# Designing an antibody against a Streptosporangium cupin domain

A tryptophan on a β-strand, with acidic side chains nearby, is the landmark of this site on the (S)-ureidoglycine aminohydrolase cupin domain-containing protein from Streptosporangium. The binder is an antibody Fv. All structures and outcomes here are computed predictions, untested by experiment.

Target sequence: MPEILVPETADLARMVGAAGLFAVPAGDVRLSPDELDPAQILAGSPQTSSVELWSSPDGSQSRGIWEITPGTVTDVERDEIFVVLSGRATVEVEGGASIELVPGSVCLLAEGAKTTWIVHETLRKVYHSIS

Starting design: VH: QVQLQQSGPGLVKPSQTLSLTCTVAGGSVSELGYKWSWIRQPAGKGLEWIGRIFNLVSTVYNPSLKSRVTISVDTSKNQFSLRLSSVTAEDTAVYYCARAKPLMKFSRSVGLVWGKGTTVTVSS VL: AIRMTQSPSSLSASVGDRVTITCQASQDIRDKLNWYQQKPGKAPKLLIYVADRLQTGVPSRFSGSGFGTDFTFTISSLQPEDIATYYCQQYGGVVITFGQGTKLEIK

Backbone model:
Amino acid sequence: MPEILVPETADLARMVGAAGLFAVPAGDVRLSPDELDPAQILAGSPQTSSVELWSSPDGSQSRGIWEITPGTVTDVERDEIFVVLSGRATVEVEGGASIELVPGSVCLLAEGAKTTWIVHETLRKVYHSIS
Amino acid sequence: QVQLQQSGPGLVKPSQTLSLTCTVAGGSVSELGYKWSWIRQPAGKGLEWIGRIFNLVSTVYNPSLKSRVTISVDTSKNQFSLRLSSVTAEDTAVYYCARAKPLMKFSRSVGLVWGKGTTVTVSS
Amino acid sequence: AIRMTQSPSSLSASVGDRVTITCQASQDIRDKLNWYQQKPGKAPKLLIYVADRLQTGVPSRFSGSGFGTDFTFTISSLQPEDIATYYCQQYGGVVITFGQGTKLEIK
């Protein structure tokens, strides 16, 4: 079993800001709410939250934790890999395949892909994104 | 809703250090992933980014100012601050603080909040 | 630091006109560009982010486009309340920079 505890908010911020070696239990990290674009919401009242744990110096890359509550949303994707920690969703790609996301899923998103996310259960993921 | 409340002196003598403080209301300066910035604008001129602090400790400064600038956070007062040393008349400007968050997936906004500005005059 | 060259520096147009303002970056910033409106005595107001996305509460007559180094801001039908100075701002590099601004006036 992991021995890692979730630090207090200010201590975690300092660990992340110092960009040193650290580990946190990703399922327990407190996330900050994001403001969704209503034009991207097709159904329900989904809410997203996130934390960026690292970004590249030029801001082109991001690593962190992200969460979305049930609803249906659309997006145009960037290059990304993520691992699902919890929750369940269906991701449909325009003109292409449909993917089911469950805990433990590893997903790659290609830049420019037009997607629809049907979130069935609040989904939390760990990601690395290139834009 | 998060609001940024600016404070600090409006008049500073040449060669002194300008100190400005921005107090966060309705949120926390310790929240992860936000960039806390200072921007200035001389009267009738454009905007100049001074620098920002990220996650309490990670600073980036405009190279033109970096030898004179310190941005810091006081978590106990929920504030972030600007110190600009060795001021001259060229530092006369309106100074703004701001908060931003990198754009996240599905996000409509960058979480951008501006303070109302503090007019600072550098004069003997 | 990445230089932003904004054109024109000032412009007069009539109500109802299509207004176009451009910014050119000294190096590739992909889509990492914002557009701001600033009225006298006020802080800048974000209108467009990520080159072409409209900020919440901003009228649909405002739009942006571009990728790489060349960016365009458009007001499709100028309104009297659009009198302001407009700025582009890049965040494709570590250091943030703004265009010089465009002062927009109504004829």
């Amino acid at each position: 079993m992991p021995e890692i505890l979730v630090p207090e908010t200010a201590d975690l911020a300092r660990m992340v800001g110092a960009a040193g070696l650290f580990a946190v239990p990703a399922g327990d990290v407190r996330l900050s709410p994001d403001e969704l674009d209503p034009a991207q919401i097709l159904a329900g009242s989904p809410q997203t939250s996130s934390v960026e744990l690292w970004s590249s110096p030029d801001g082109s890359q991001s690593r962190g934790i992200w969460e979305i509550t049930p609803g249906t949303v659309t997006d145009v994707e960037r290059d990304e890999i993520f691992v699902v920690l919890s929750g369940r969703a269906t991701v449909e790609v325009e003109g292409g395949a449909s993917i089911e996301l469950v805990p433990g899923s590893v997903c790659l998103l290609a830049e420019g892909a037009k997607t629809t996310w049907i979130v069935h259960e609040t989904l939390r993921k760990v990601y690395h994104s290139i834009s | 809703q998060v609001q940024l409340q600016q404070s600090g002196p409006g008049l500073v003598k040449p060669s002194q250090t300008l100190s400005l403080t921005c107090t966060v209301a309705g949120g926390s300066v310790s929240e992860l992933g936000y960039k806390w910035s200072w921007i200035r604008q001389p009267a009738g001129k454009g905007l100049e980014w001074i620098g920002r602090i990220f996650n309490l400790v990670s600073t980036v400064y405009n190279p033109s100012l970096k030898s004179r600038v310190t941005i810091s956070v006081d978590t106990s007062k929920n504030q972030f601050s600007l110190r600009l040393s060795s001021v001259t008349a060229e530092d006369t400007a309106v100074y703004y603080c701001a908060r931003a968050k990198p754009l996240m997936k599905f996000s409509r906004s960058v979480g951008l909040v501006w303070g109302k500005g503090t007019t600072v005059t550098v004069s003997s | 630091a990445i230089r932003m060259t904004q054109s024109p520096s000032s412009l007069s147009a009539s109500v109802g006109d299509r207004v176009t303002i451009t910014c050119q970056a000294s190096q590739d910033i992909r889509d990492k560009l914002n557009w701001y409106q600033q009225k006298p005595g006020k802080a800048p107001k974000l209108l467009i982010y990520v080159a072409d996305r409209l900020q919440t509460g901003v009228p649909s007559r405002f739009s942006g486009s571009g990728f790489g180094t060349d960016f365009t801001f458009t007001i499709s039908s100028l309104q009297p309340e659009d009198i302001a100075t407009y700025y582009c701002q890049q965040y494709g590099g570590v250091v943030i920079t703004f265009g010089q601004g465009t002062k927009l006036e109504i004829k």

Binder residues are marked HC (heavy chain) or LC (light chain), and unmarked residues belong to the target. Numbering is sequential along each chain and follows no antibody scheme.

Initially, HC CDR3 reaches toward that tryptophan, Trp66, while HC CDR1 and CDR2 lie against the helical stretch from Ala10 to Ala18. LC CDR1 meets Arg78 and the terminal Ser131. Each variant is built on and compared with the baseline, the best design so far.

## LC R30I

What happens when isoleucine replaces this CDR1 arginine? The mutation is predicted to diminish binding sharply. LC Arg30 rests against Ser131 and hydrogen-bonds to its backbone, which an isoleucine side chain cannot do. That loss may matter, but the variant has no reliable pose to inspect.

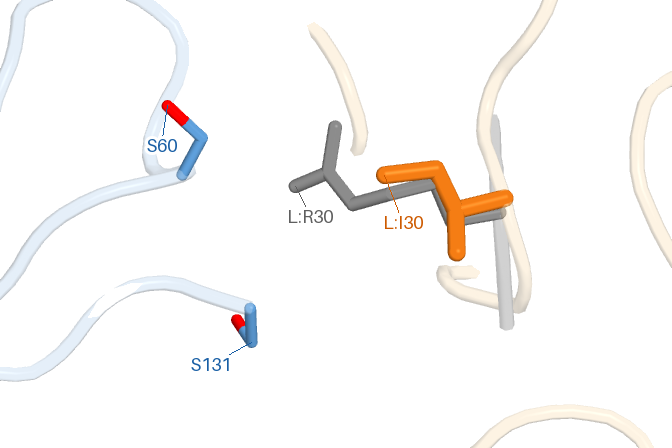
LC R30I near Ser60 and Ser131, with the old side chain gray, the new one orange and target residues blue. Dashes in these pictures mark polar contacts in a single prediction; the description keeps to bonds found in a majority of the models.

## LC V94Y

How does tyrosine fare in LC CDR3? The variant is predicted to bind much worse. LC Val94 sits against the loop residue Pro57, where a large ring may be hard to fit, although the model settles on no clear placement.

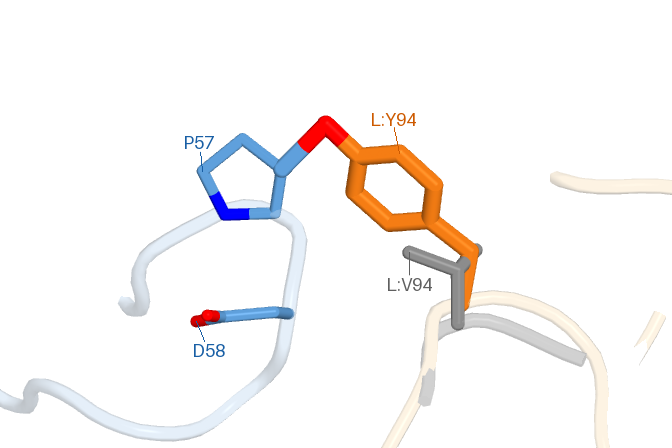
LC V94Y with Pro57 and Asp58.

## HC F106L

What does leucine do at this CDR3 position? It is predicted to boost binding, and becomes part of the baseline. HC Phe106 fills a pocket lined by Leu36, Thr48, Trp66, Ile68, Val73, Thr74, Asp75 and Trp117. Leucine gives up Ile68, Thr74, Trp117 and, in this model, a backbone hydrogen bond with Asp37.

Nearby, HC Ser107 gains contact with Asp34, while HC Ser109 loses its hydrogen bond to Glu35. The contacts do not explain the gain, though a smaller hydrophobic side chain may fit more comfortably.

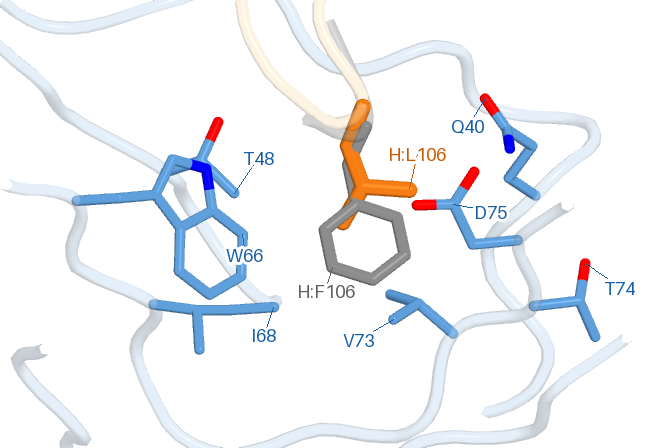
HC F106L among Thr48, Trp66, Ile68, Val73 and Asp75.

## HC G33I/L106Y

What if tyrosine takes that pocket and isoleucine replaces a CDR1 glycine? The pair is predicted to be strongly deleterious, leaving no dependable pose. HC Gly33 only grazes Glu52, so isoleucine adds bulk there, while tyrosine brings a ring and hydroxyl into the space HC Leu106 occupies. Either could be responsible.

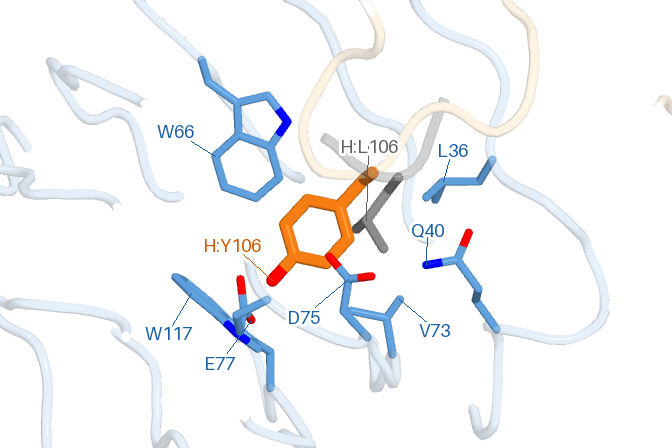
HC L106Y with Leu36, Trp66, Val73, Asp75 and Trp117.

## HC K35R/LC G92S

What comes of these two modest substitutions? The variant is predicted to bind better, and both mutations are kept. HC Lys35 has no stable partner, whereas arginine forms a salt bridge with Glu52 and a hydrogen bond to Ser55. LC Ser92, like the glycine, only brushes Asp58. HC Pro102 loses contact with Glu52, and HC Met104 with Ser50.

Arginine's longer reach and branching hydrogen-bond donors offer a plausible explanation, but neither mutation is tested alone.

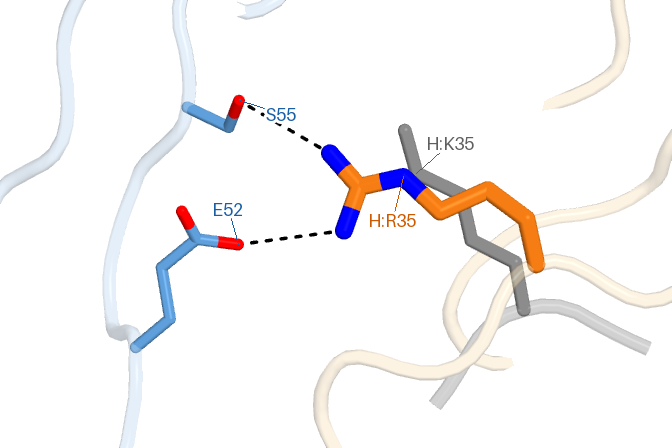
HC K35R with Glu52 and Ser55.

## HC M104R/K105F

What if the positive charge in CDR3 moves back one position? This is predicted to diminish binding greatly. HC Arg104 keeps methionine's contact with Tyr127 and adds a hydrogen bond to it. HC Phe105 touches Trp66 and Asp75, but lacks lysine's salt bridges with Asp75 and Glu77, its Trp117 contact and its backbone hydrogen bond to Trp66. Leaving those acids without their partner is a likely cost, though the two mutations act together.

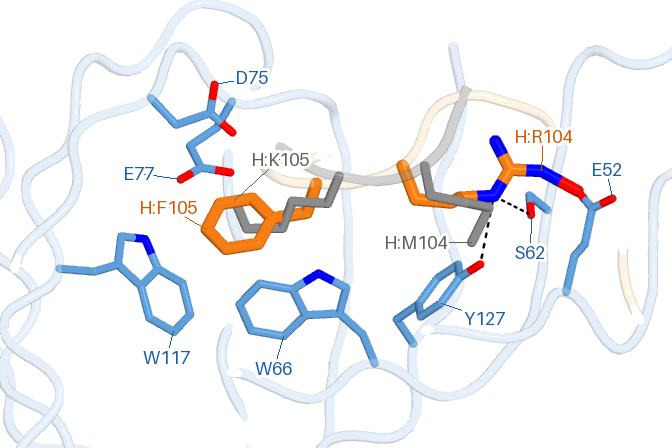
HC M104R/K105F with Trp66, Asp75, Glu77, Trp117 and Tyr127.

## HC S109R

How does arginine behave near Glu35? The mutation is predicted to be roughly neutral, so the baseline stands. HC Ser109 scarcely reaches Glu35, and arginine finds no lasting partner. HC Ser107 also loses a hydrogen bond to the Glu35 backbone. A nearby opposite charge does not guarantee a salt bridge.

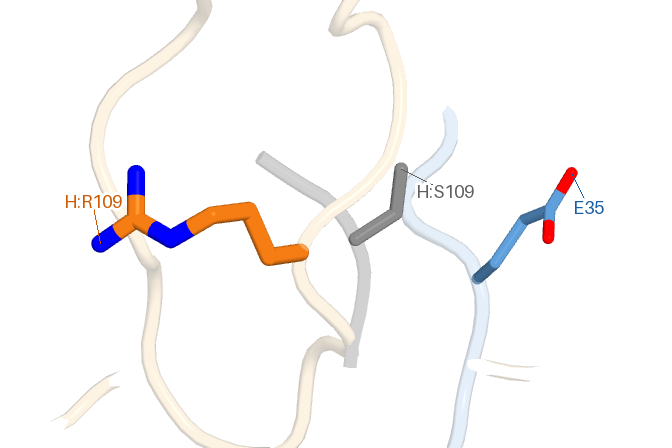
HC S109R with Glu35.

## HC V57T/L106N/R108M

What follows from one mutation in CDR2 and two in CDR3? The variant is predicted to bind far worse, with no trustworthy pose. Threonine adds polarity where HC Val57 meets Gly17 and Ala18, and asparagine puts an amide in the pocket of HC Leu106. Methionine removes the charge of HC Arg108, which pairs with Glu35 and lies along the loop through Pro38. Their effects cannot be separated.

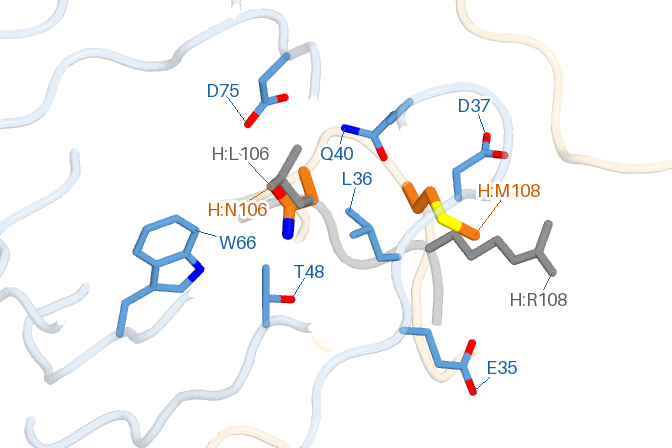
HC L106N/R108M with Glu35, Asp37, Thr48, Trp66 and Asp75.

## HC M104F/LC V94F

How do two phenylalanines fare? Together they are predicted to be highly deleterious. HC Met104 rests on Tyr127, but the ring only skims it and Ser50. LC Phe94 trades valine's Asp58 contact for Ser56 and adds a backbone hydrogen bond with Pro57. Elsewhere, HC Lys105 loses its hydrogen bond to Trp66, and HC Ser107 its bond to Glu35. The added bulk may unsettle HC CDR3.

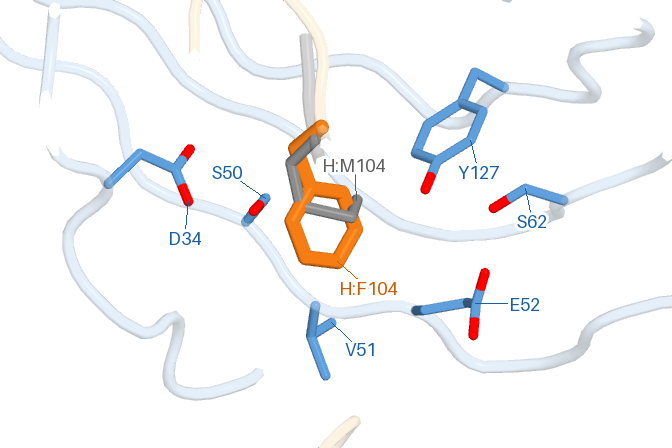
HC M104F with Asp34, Ser50, Glu52 and Tyr127.

## HC S58N/S109R/LC V94I

What does this trio of larger side chains do? It is predicted to be beneficial, and all three mutations join the baseline. HC Asn58 keeps serine's contact with Gly17 and adds a hydrogen bond to its backbone. LC Ile94 meets Pro57 and Asp58, as valine does, and HC Arg109 again lacks a steady partner.

HC Val110 gains contact with Glu35, while HC Ser107 loses its bond there and HC Arg108 leaves Leu36. Since HC S109R alone is predicted to be neutral, the other two are likelier contributors, but neither is isolated.

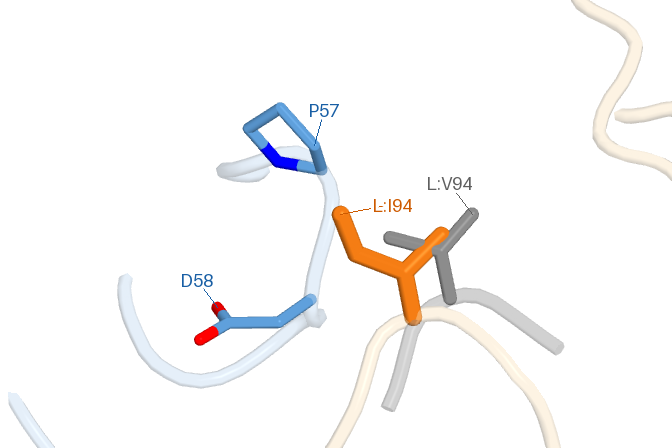
LC V94I with Pro57 and Asp58.

## HC M104Q

What does glutamine do in place of methionine? The variant is predicted to bind worse. In this baseline, HC Met104 touches Asp34 and Ser50, and glutamine keeps only Asp34. HC Arg109 gains a salt bridge with Glu35, but HC Val110 loses contact there and LC Arg30 loses its bridge with Glu111. A flexible nonpolar side chain seems to suit this spot better than an amide.

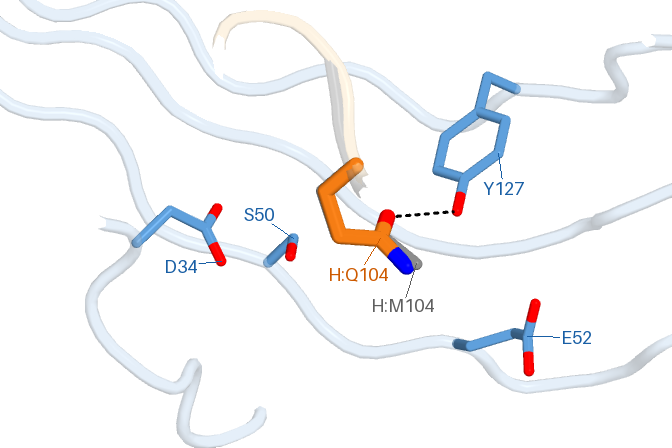
HC M104Q with Asp34, Ser50, Glu52 and Tyr127.

## HC K105L

What happens when leucine replaces this lysine? The mutation is predicted to diminish binding severely. HC Lys105 lies against Trp66 and Trp117 and pairs with Asp75 and Glu77, despite the like charge of nearby Lys125. Leucine merely brushes Tyr127. The pose shifts, and HC Lys101 and HC Met104 both lose Asp34. Lysine's charged tip probably anchors the loop.

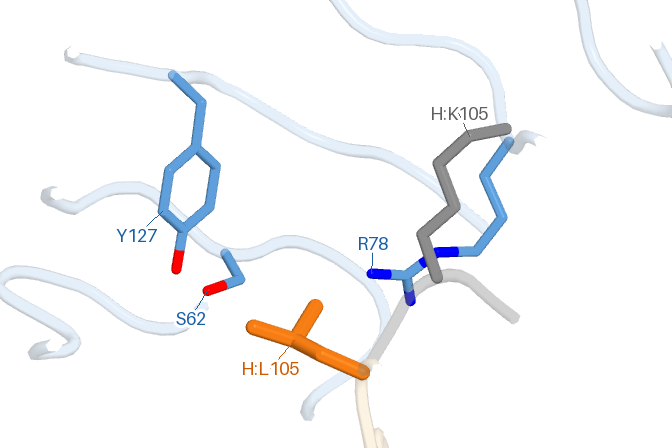
HC K105L with Ser62, Arg78 and Tyr127, the old binder overlaid on the new pose.

## HC L106I

How does leucine's isomer compare? It is predicted to bind much worse. Isoleucine keeps Trp66 and Asp75 and picks up Leu36, but loses Gln40, Thr48, Val73 and the backbone hydrogen bond that HC Leu106 makes with Asp37 in this baseline. Backbone bonds from HC Lys105 and HC Arg108 also disappear. Branching next to the backbone may distort the loop, so shape appears to matter as well as hydrophobicity.

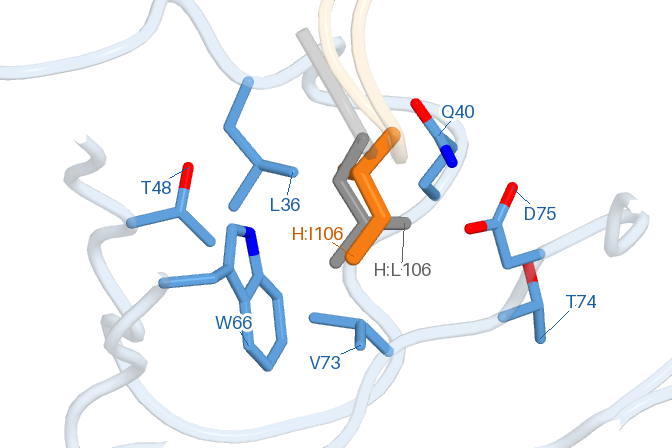
HC L106I among Leu36, Gln40, Thr48, Trp66, Val73 and Asp75.

## HC M104Q/K105L/LC R53K

What if the glutamine and leucine come with a lysine in LC CDR2? The combination is predicted to be deleterious. HC Gln104 trades Asp34 and Ser50 for a hydrogen bond to the Glu35 backbone. HC Leu105 touches Trp66 and Tyr127 but cannot pair with the acids, and LC Lys53 drops arginine's salt bridge with Asp37.

New hydrogen bonds from HC Leu106 to Gln40 and HC Arg108 to Val76 may explain why the loss is milder than with HC K105L alone.

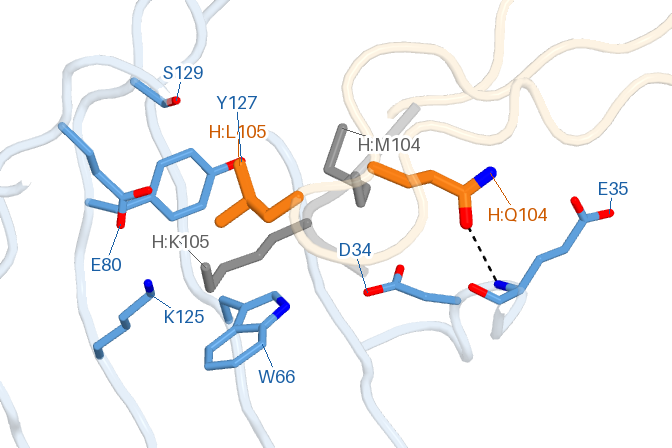
HC M104Q/K105L with Asp34, Glu35, Trp66, Lys125 and Tyr127.

## HC R52S

What does shortening this CDR2 arginine do? It is predicted to diminish binding. HC Arg52 only grazes Pro57, and serine makes no lasting contact. However, HC Arg35 leaves Glu52 for the backbone of Ser56 and Pro57, HC Asn55 moves from Ala13 to Val16, and HC Leu56 loses Ala10. HC Arg52 may help position its neighbors.

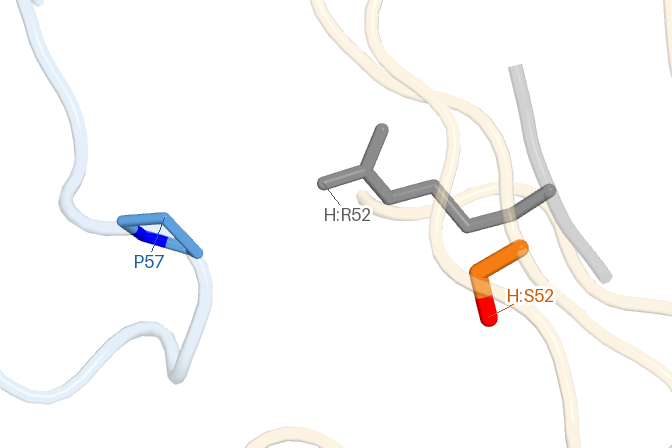
HC R52S with Pro57.

## HC L106S

How does serine fare in the Trp66 pocket? The variant is predicted to bind far worse. Serine loses leucine's pocket contacts and only skims Arg78. The pose shifts, breaking the salt bridges from HC Arg35 to Glu52 and HC Lys101 to Asp34. Serine is probably too small and polar to hold the loop in place.

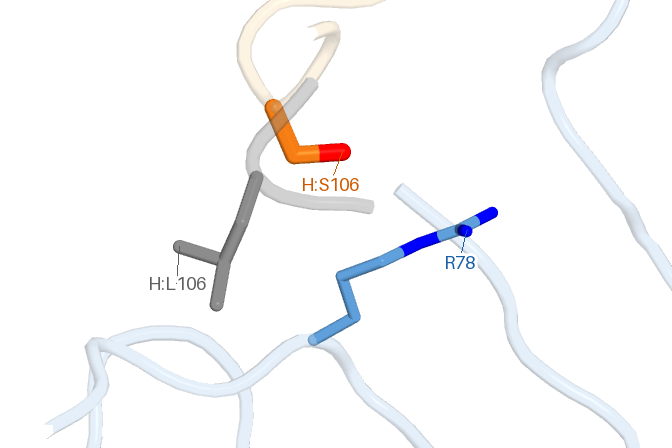
HC L106S with Arg78, the old binder overlaid on the new pose.

## HC M104Q/K105L/V110L

What if the glutamine and leucine pair comes with a second leucine in CDR3? This is predicted to be strongly deleterious. HC Gln104 exchanges Asp34 and Ser50 for a hydrogen bond to Tyr127, and HC Leu105 again meets Trp66 and Tyr127 without lysine's salt bridges. HC Leu110 loses valine's contact with Glu35, and HC Arg108 loses its bonds to that residue. The missing lysine likely contributes, as it is costly even alone.

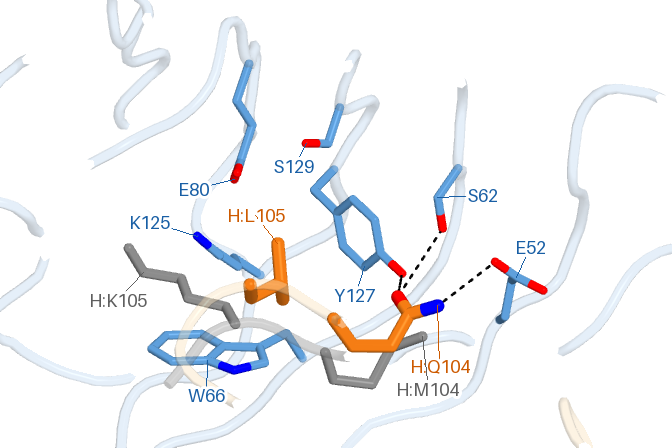
HC M104Q/K105L with Glu52, Trp66, Lys125 and Tyr127.

## What this target wants from a binder

The best design carries HC K35R/S58N/F106L/S109R and LC G92S/V94I. It is predicted to bind far better than the start, with moderate confidence in the modelled interface.

Final design: VH: QVQLQQSGPGLVKPSQTLSLTCTVAGGSVSELGYRWSWIRQPAGKGLEWIGRIFNLVNTVYNPSLKSRVTISVDTSKNQFSLRLSSVTAEDTAVYYCARAKPLMKLSRRVGLVWGKGTTVTVSS VL: AIRMTQSPSSLSASVGDRVTITCQASQDIRDKLNWYQQKPGKAPKLLIYVADRLQTGVPSRFSGSGFGTDFTFTISSLQPEDIATYYCQQYSGIVITFGQGTKLEIK

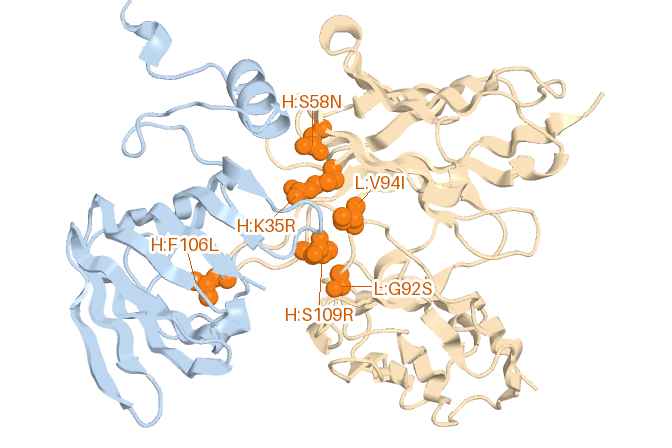
The final complex, with the target pale blue, the binder pale orange and side chains that differ from the start as orange spheres.

The predictions favor a charged and a hydrophobic side chain side by side in HC CDR3. HC Lys105 lies against Trp66 and Trp117 and pairs with Asp75 and Glu77. HC Leu106 fills the pocket by Thr48, Trp66 and Val73, where it outdoes phenylalanine, isoleucine and serine. Methionine is the preferred side chain at HC 104.

Around this core, the favored design offers positive partners to the target's acids: HC Arg35 for Glu52, HC Lys101 for Asp34, HC Arg108 for Glu35, LC Arg53 for Asp37 and LC Arg30 for Glu111. Nonpolar HC Leu32, HC Leu56 and HC Val57 cover the helical stretch, HC Asn58 bonds to Gly17, and aliphatic LC Ile94 meets Pro57. Several of these roles rest on contacts or combined mutations only.

The predictions argue against removing the charge at HC 105 or LC 30, placing small or β-branched residues at HC 106, putting an aromatic ring at LC 94, or trimming HC Arg52, however little it touches the target.